Designing an antibody against a four helix bundle protein

The target is a four helix bundle protein from Endozoicomonas, or possibly one domain of it: MSNYKDLLVWQMSIELVKDIYRLIPKLPDSERYNLSDQMKRSAVSVPSNIAECAGRGSNKDYLRFLYIARGSLRELETQLIIIGELEFYKPVALLEKVNTLSKMLAGLVNAIKYAA

The starting antibody Fv, numbered sequentially along each chain, is: VH: DVQLQESGPSLVKPSQTLSLTCSVTGDSITNKWWSWIRKFPGNRLEYMGYVSSSGSTYYNPSLKSRISITRDTSKNQYYLDLNSVTTEDTATYYCANLENGYWGQGTLVTVSA VL: DIVLTQSPATLSVTPGNSVSLSCRASQSVKMNLHWYQQKSHESPRLLIKYASELASGIPSRFSGSGSGTDFTLSINSVETEDFGMYFCQQNYKRPMTFGGGTKLEIK

Backbone model:
């Protein structure tokens, strides 16, 4: 609860934000404003909601923000699949990073949800 | 298949800089997080630090700013520099990606006069 | 730093018997506790991820349980190839830390 910046899941989510921002210039110019804005929002939401968990005093609130983070990560995963299906970019390396972060986040959710 | 291999000197004199290289094959070092870990005589493991997929670094505060981790993406290598070594830095040094359980073979570095 | 305390330090077992190894964390690491095996002159080998998830290629006689501060690695019907050192490791908070190890040796 005290220092969320030392949580590895938060550090990895910050790295994912960097990866998405580096991807944006590689997309077709016509898609930079629409798809790019959605991807940036989804990516930034992940560490933002992890940090919000650290500021809460109850497990119920903690889980609520973890679920929001998980939802944002799944949204981003879908957006990455879309850019691959549209052949704008091959997202294999980024999808691997999303999968790793998903596993860490699920572990955190499960530890709180089923620890009782 | 990702493989890691440490290289560097096996003997370093006190007060010198210990410099090691990790050569990575099977993936780009920009796709994963890469760590240095050491095992002291007596089987104690110490996490030293990492370089992230973006090139950001983290160092264990226990190393008191003696540590530097860098990388060369064109050679697909990352490096450890540990300054001002003493005999207490004698250990087997490993490069690793802990997330996937990939470890190098380890290299014993002895610090002695 | 999060301290991981493993017990016992040494465990002697006759092949075919089952054993349990303990790892206790100084504060909750949630489910972010992993187990490694290290045999003489070899690199560490990842056995269990996230307290209970068997790593790829690891025999099913290995299993993990626990959460928070108390974790257990179990080996059902120990085989001669299982002797060596076992370490727990947490990646919940930086710096990541390792337990002091349990040596599994033939009785």
């Amino acid at each position: 609860m005290s220092n969320y910046k030392d949580l590895l899941v938060w550090q990895m989510s910050i790295e994912l934000v960097k990866d998405i921002y580096r991807l944006i210039p590689k997309l077709p110019d016509s898609e930079r404003y629409n798809l790019s804005d959605q991807m940036k929002r989804s990516a930034v939401s992940v560490p933002s909601n992890i940090a919000e968990c650290a500021g809460r005093g109850s497990n119920k609130d903690y889980l609520r923000f973890l679920y929001i983070a998980r939802g944002s990560l799944r949204e981003l995963e879908t957006q990455l699949i879309i850019i691959g299906e549209l052949e704008f970019y091959k997202p294999v390396a980024l999808l691997e990073k999303v999968n790793t972060l998903s596993k860490m986040l699920a572990g955190l959710v499960n530890a709180i949800k089923y620890a009782a | 298949d990702v493989q890691l291999q440490e290289s560097g000197p096996s003997l370093v004199k006190p007060s010198q800089t210990l410099s090691l290289t990790c050569s990575v094959t099977g993936d780009s070092i920009t796709n994963k997080w890469w760590s240095w870990i050491r095992k002291f005589p007596g089987n104690r493991l110490e996490y030293m630090g990492y370089v992230s997929s973006s090139g950001s670094t983290y160092y264990n505060p226990s190393l008191k700013s003696r540590i530097s981790i860098t990388r060369d993406t064109s050679k697909n290598q990352y490096y450890l520099d540990l300054n001002s070594v003493t005999t207490e830095d004698t250990a087997t040094y490993y490069c690793a990606n802990l997330e996937n359980g990939y470890w190098g073979q380890g290299t014993l570095v002895t610090v002695s006069a | 730093d999060i301290v991981l305390t493993q017990s016992p330090a040494t465990l002697s077992v006759t092949p075919g018997n089952s054993v349990s190894l303990s790892c206790r964390a100084s504060q909750s690491v949630k489910m972010n506790l992993h187990w490694y095996q290290q045999k003489s002159h070899e690199s560490p080998r990842l056995l269990i991820k996230y307290a209970s998830e068997l790593a790829s290629g690891i025999p099913s006689r290995f299993s993990g349980s626990g959460s928070g501060t108390d974790f257990t690695l179990s080996i059902n019907s120990v085989e001669t190839e299982d002797f060596g050192m076992y370490f727990c490791q947490q990646n919940y908070k930086r710096p990541m830390t390792f337990g002091g190890g349990t040596k599994l040796e033939i009785k």

All structures and outcomes described here are model predictions, and none has been measured by experiment.

The first variant carries heavy-chain W33F, in CDR-H1, and is expected to enhance affinity. Trp33 lies against the target's Gln11, Met12 and Glu15. Phe33 keeps these contacts and also reaches Leu8, so the smaller ring may fit this partly hydrophobic patch more closely. Nearby, heavy-chain Ser53 and Ser54 gain hydrogen bonds to the target's Glu15 and Lys18 respectively, while heavy-chain Ser56 loses its bond to Glu15 and light-chain Arg94 its bond to Gln11. The mutation is carried forward.

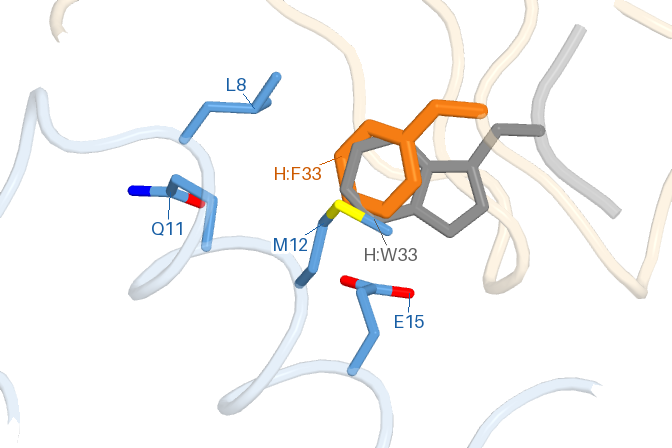
Heavy-chain W33F beside target Leu8, Gln11, Met12 and Glu15, with the old side chain in gray, the new one in orange and the target's residues in blue. Here and below, any dashes link polar atoms that lie close in one sampled model; the text counts only contacts that most of the models share.

Combining heavy-chain D27N with light-chain R94S puts the next variant far behind the best design so far in the prediction. Asn27 removes a negative charge near the target's Glu96 but makes no stable contact. In CDR-L3, Ser94 keeps the backbone hydrogen bond to the target's Asp6 and bonds to Gln11, but gives up arginine's salt bridge to Asp6 and its packing. Heavy-chain Phe33 also loses Leu8 and Gln11. The missing arginine is the likelier cause, although the two mutations are not separated. Neither is kept.

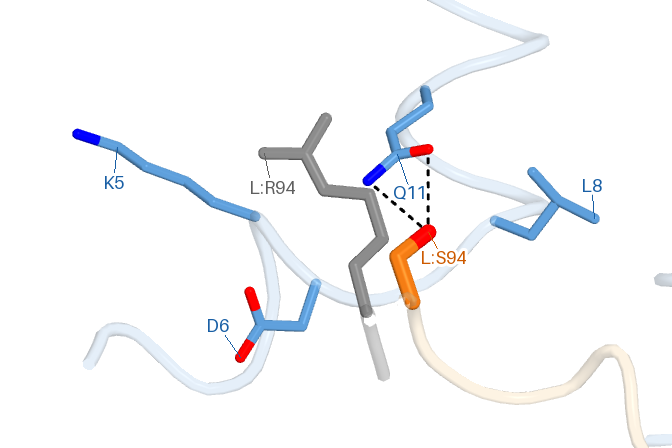
Light-chain R94S with target Lys5, Asp6, Leu8 and Gln11.

Heavy-chain S54A together with light-chain R94F is expected to reduce affinity. In CDR-H2, Ser54 hydrogen bonds to the target's Glu15 and Lys18, whereas alanine, lacking a hydroxyl, merely rests against Lys18. Phe94 finds a hydrophobic partner in the target's Leu8 but cannot form a salt bridge with Asp6. Both mutations trade polar bonds for nonpolar contact, and either could account for the decline. Both are discarded.

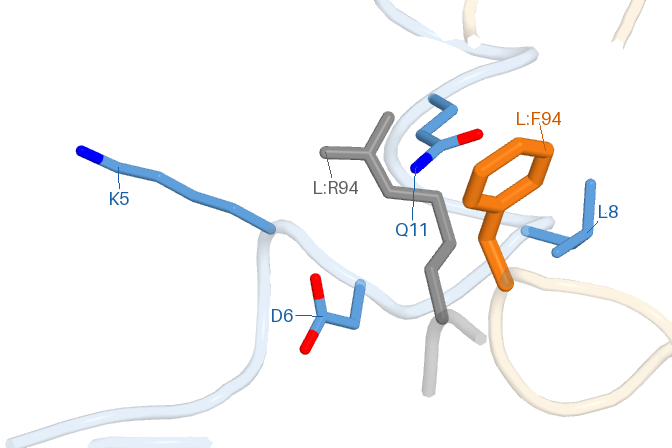
Light-chain R94F with target Lys5, Asp6, Leu8 and Gln11.

A variant with light-chain K30I and R94H comes out far behind in the prediction and is set aside. In CDR-L1, Ile30 exchanges lysine's contact with the target's Tyr62 for Leu108 and Ala111, reasonable neighbours for a hydrophobic residue. His94 hydrogen bonds to the target's Gln11, but the Asp6 salt bridge is gone. Histidine is shorter than arginine and mostly uncharged at neutral pH, which may make it a poor substitute here.

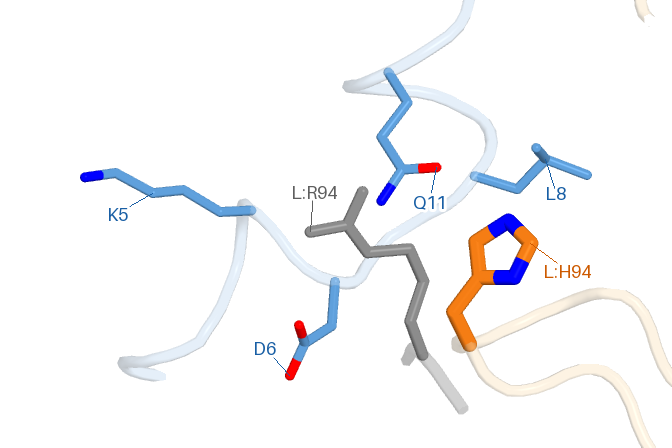
Light-chain R94H with target Lys5, Asp6, Leu8 and Gln11.

With light-chain N32S and N91L, the design comes out ahead in the prediction. Asn91, in CDR-L3, only grazes the target's Leu8, while Leu91 sits firmly against it, a natural pairing of hydrophobic side chains. Ser32, in CDR-L1, gives up asparagine's contact with the target's Leu108. Elsewhere, light-chain Glu53 gains a salt bridge to the target's Lys103. Better burial of Leu8 is a plausible explanation, but the credit belongs to the pair. Both mutations join Phe33 in the best design so far.

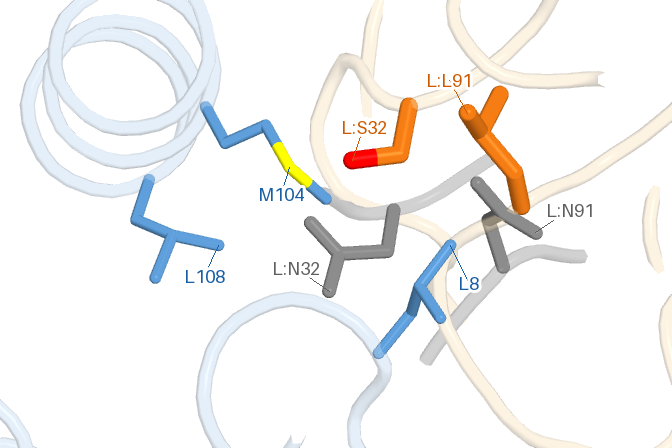
Light-chain N91L and N32S with target Leu8, Met104 and Leu108.

Next come light-chain Y50V and R94W, which together are expected to reduce affinity. In CDR-L2, Tyr50 covers the target's Lys103 and Met104, while the smaller valine only brushes Lys103 and Gly107. Trp94 still leans on the target's Asp6, but loses the salt bridge, the contact with Gln11 and a hydrogen bond to the Lys5 backbone. Lost aromatic coverage and lost charge pairing may both contribute, and the variant is dropped.

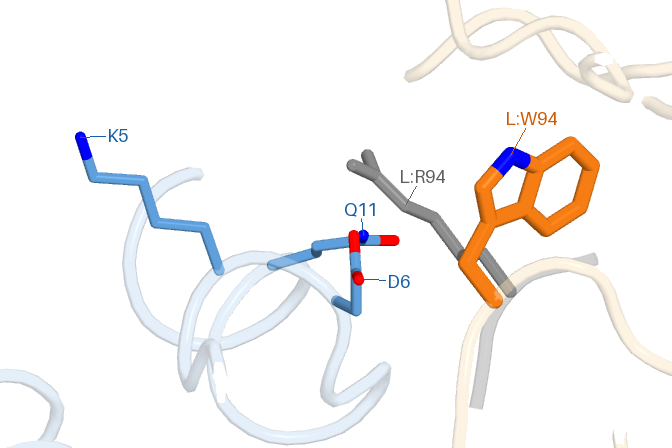
Light-chain R94W with target Lys5, Asp6 and Gln11.

Light-chain M96L alone leaves predicted affinity about the same. This CDR-L3 position goes from a glancing contact with the target's Leu8 to a closer one. Leu8 already has heavy-chain Phe33 and light-chain Leu91 against it, so further hydrophobic contact may have little to add. Met96 stays.

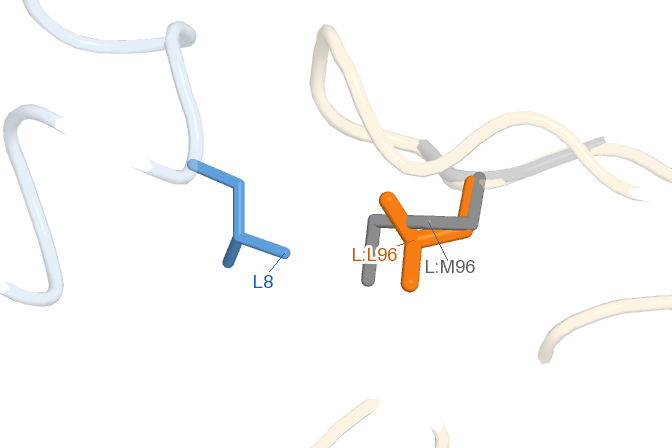
Light-chain M96L beside target Leu8.

Pairing heavy-chain S54D with light-chain K93S is expected to reduce affinity sharply. Asp54 forms salt bridges with the target's Lys18 and Arg22, but it also brings a negative charge up against Glu15, where serine offered a hydroxyl. Heavy-chain Ser56 loses its hydrogen bond to Lys18. Light-chain position 93 only skims the target's Asp6 and Leu7 with either residue. Repulsion from Glu15 may outweigh the new salt bridges, though removing a lysine near Asp6 could matter too. Neither mutation is retained.

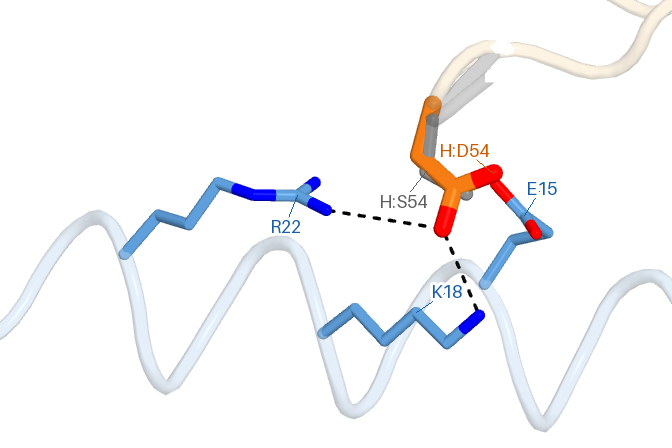
Heavy-chain S54D with target Glu15, Lys18 and Arg22.

The variant bearing heavy-chain S53D and light-chain K30A comes out ahead in the prediction. In CDR-H2, Asp53 exchanges serine's hydrogen bond to the target's Glu15 for a salt bridge to Lys97, while lying against the like-charged Glu15 and Asp19. Ala30 keeps contact with the target's Leu108 and lets go of Ala111, and light-chain Met31 now reaches Asn110. The gain could come from the salt bridge or from taking a charged side chain off a hydrophobic patch. Both mutations are carried forward.

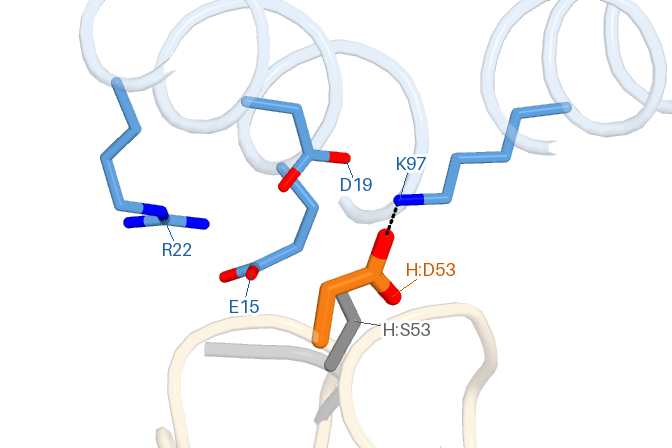
Heavy-chain S53D with target Glu15, Asp19, Arg22 and Lys97.

Heavy-chain S52N, in CDR-H2, makes no appreciable difference in the prediction. Like serine, asparagine lies against the target's Glu15 and hydrogen bonds to it. Either small, neutral donor appears able to serve this carboxylate, and the design keeps Ser52.

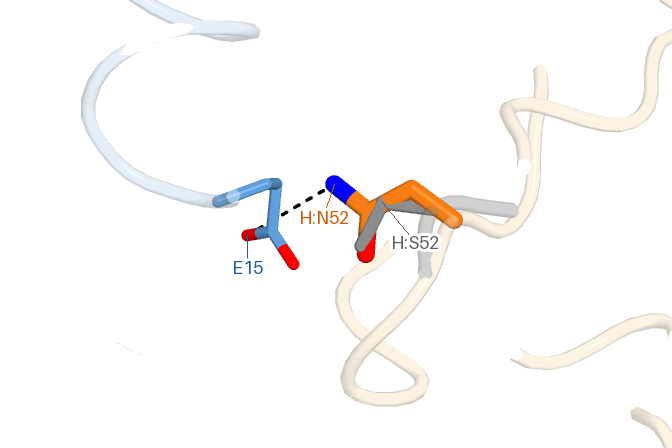
Heavy-chain S52N beside target Glu15.

Restoring serine with heavy-chain D53S, alongside light-chain K93T, gives a variant about level with the best design so far in the prediction. Ser53 hydrogen bonds to the target's Glu15 and Lys97, replacing both the salt bridge and the unfavorable charge pairings. Thr93 loosens lysine's contact with the target's Leu7 and lightly touches Asp6 and Leu8. Unless the mutations offset each other, Asp53 is not essential, which hints that light-chain Ala30 contributed to the earlier gain. Asp53 and Lys93 remain.

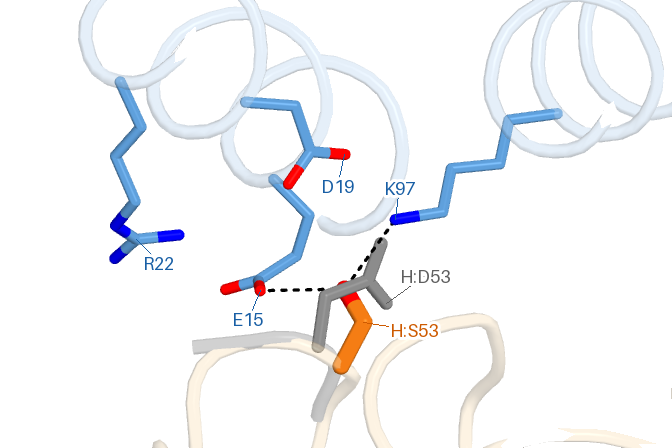
Heavy-chain D53S with target Glu15, Asp19, Arg22 and Lys97.

When heavy-chain S52H and D53R are introduced together, the design comes out behind in the prediction. His52 preserves the hydrogen bond to the target's Glu15. Arg53 might seem suited to Glu15 and Asp19, but it pairs with neither, loses the Lys97 salt bridge and lies near the target's positively charged Arg22. Heavy-chain Ser54 also loses its backbone hydrogen bond to Glu15. Charge repulsion or crowding of the loop could be responsible, and both mutations are rejected.

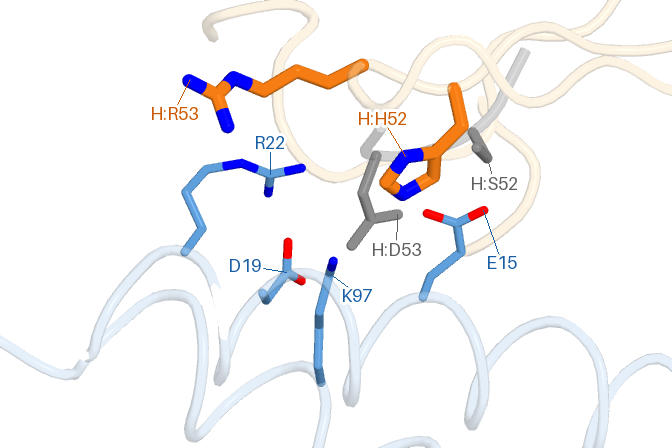
Heavy-chain D53R and S52H with target Glu15, Asp19, Arg22 and Lys97.

For heavy-chain F33N with light-chain S32R, a large reduction in affinity is expected. Phe33 spans the target's Leu8, Gln11, Met12 and Glu15, whereas the small, polar Asn33 holds no lasting contact. Arg32 reaches the target's Met104 more fully than serine does, but places a charge by a nonpolar side chain. Losing the ring is probably the main cost, though arginine may share the blame. The variant is not kept.

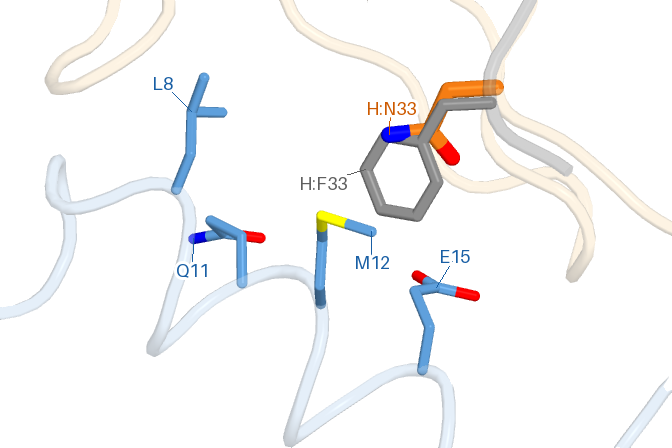
Heavy-chain F33N with target Leu8, Gln11, Met12 and Glu15.

Predicted affinity is essentially unchanged by heavy-chain D27E, in CDR-H1. The longer side chain is still a negative charge near the target's Glu96, so the mismatch persists. Heavy-chain Leu98 picks up the target's Leu8 and Met12 as Phe33 loses Leu8 and Gln11, shifts that may roughly cancel. Asp27 stays.

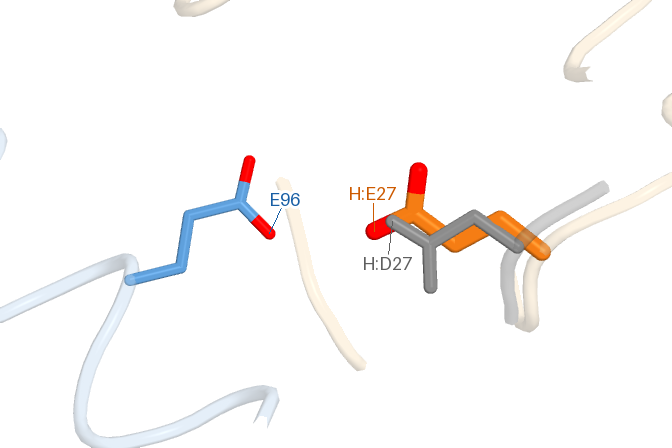
Heavy-chain D27E beside target Glu96.

Light-chain M31L and R94G together come out behind in the prediction. In CDR-L1, Leu31 keeps methionine's contact with the target's Gly107 but not with Asn110. Gly94 retains the backbone hydrogen bond to the target's Asp6, with no side chain to form a salt bridge or lie against Gln11. As with the other replacements of Arg94, the backbone bond survives while the salt bridge goes, suggesting that the side chain matters. Neither mutation is adopted.

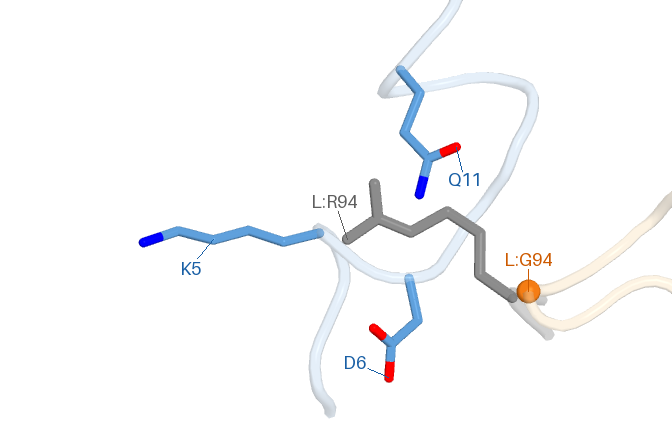
Light-chain R94G with target Lys5, Asp6 and Gln11.

A variant with heavy-chain N31D, in CDR-H1, is expected to bind about as well as the best design so far. Asp31 keeps asparagine's contact with the target's Ala93 and adds a hydrogen bond to Lys97 through the backbone. The new charge forms no salt bridge, which may be why it brings no benefit. Asn31 is retained.

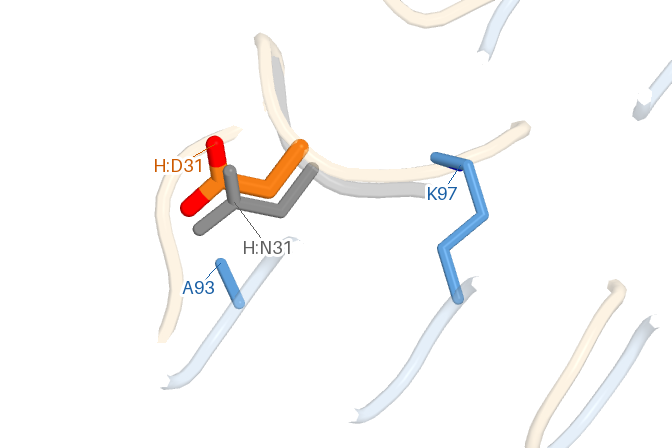
Heavy-chain N31D with target Ala93 and Lys97.

Heavy-chain Y50F and S54F, both in CDR-H2, are expected to reduce affinity. Phe50 makes closer contact with the target's Gln11 than tyrosine does. Phe54 spreads over the target's Lys18, Asp19 and Arg22 but forfeits serine's hydrogen bonds to Glu15 and Lys18, and heavy-chain Asp53 loses its packing against Glu15 and Asp19. A nonpolar ring probably compensates poorly for hydrogen bonds on so charged a surface. Both mutations are left out.

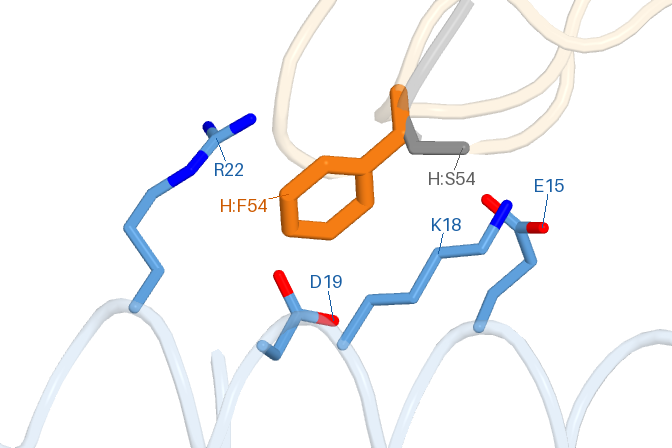
Heavy-chain S54F with target Glu15, Lys18, Asp19 and Arg22.

The best design overall carries heavy-chain W33F and S53D with light-chain K30A, N32S and N91L. It comes out far ahead of the starting antibody in the prediction, and its interface is modelled with confidence.

Its sequence is: VH: DVQLQESGPSLVKPSQTLSLTCSVTGDSITNKFWSWIRKFPGNRLEYMGYVSDSGSTYYNPSLKSRISITRDTSKNQYYLDLNSVTTEDTATYYCANLENGYWGQGTLVTVSA VL: DIVLTQSPATLSVTPGNSVSLSCRASQSVAMSLHWYQQKSHESPRLLIKYASELASGIPSRFSGSGSGTDFTLSINSVETEDFGMYFCQQLYKRPMTFGGGTKLEIK

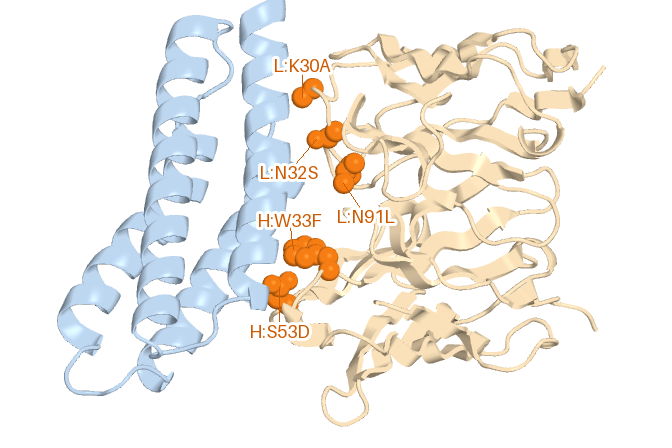
The final complex, with the target in pale blue, the antibody in pale orange and the side chains that differ from the start as orange spheres.

Against this target, the predictions favor hydrophobic cover for Leu8 and Met12, with precise polar contacts on either side. Phenylalanine at heavy-chain 33, the only improvement isolated by a single mutation, covers both residues, and leucine at light-chain 91 adds to the cover of Leu8. Light-chain Tyr92 lies against the target's Leu7 and makes a backbone hydrogen bond with Leu8. On one side, the target's Asp6 appears to want arginine at light-chain 94. On the other, its Glu15 and Lys18 suit small, neutral hydrogen-bonding residues at heavy-chain 52, 54 and 56. Every variant replacing Arg94 or Ser54 falls behind, although each also carries a second mutation.

Along the target's helix from Glu96 to Asn110, the favored design places heavy-chain Lys32 against Glu96, aspartate or serine at heavy-chain 53 against Lys97, and light-chain Glu53 against Lys103. Light-chain Tyr50 covers Met104, while light-chain Met31 and Ala30 meet Gly107 and Leu108. The predictions argue against removing the aromatic rings at heavy-chain 33 and light-chain 50, giving up the Asp6 salt bridge, placing a charged or nonpolar residue at heavy-chain 54, or putting arginine at heavy-chain 53, near the target's Arg22.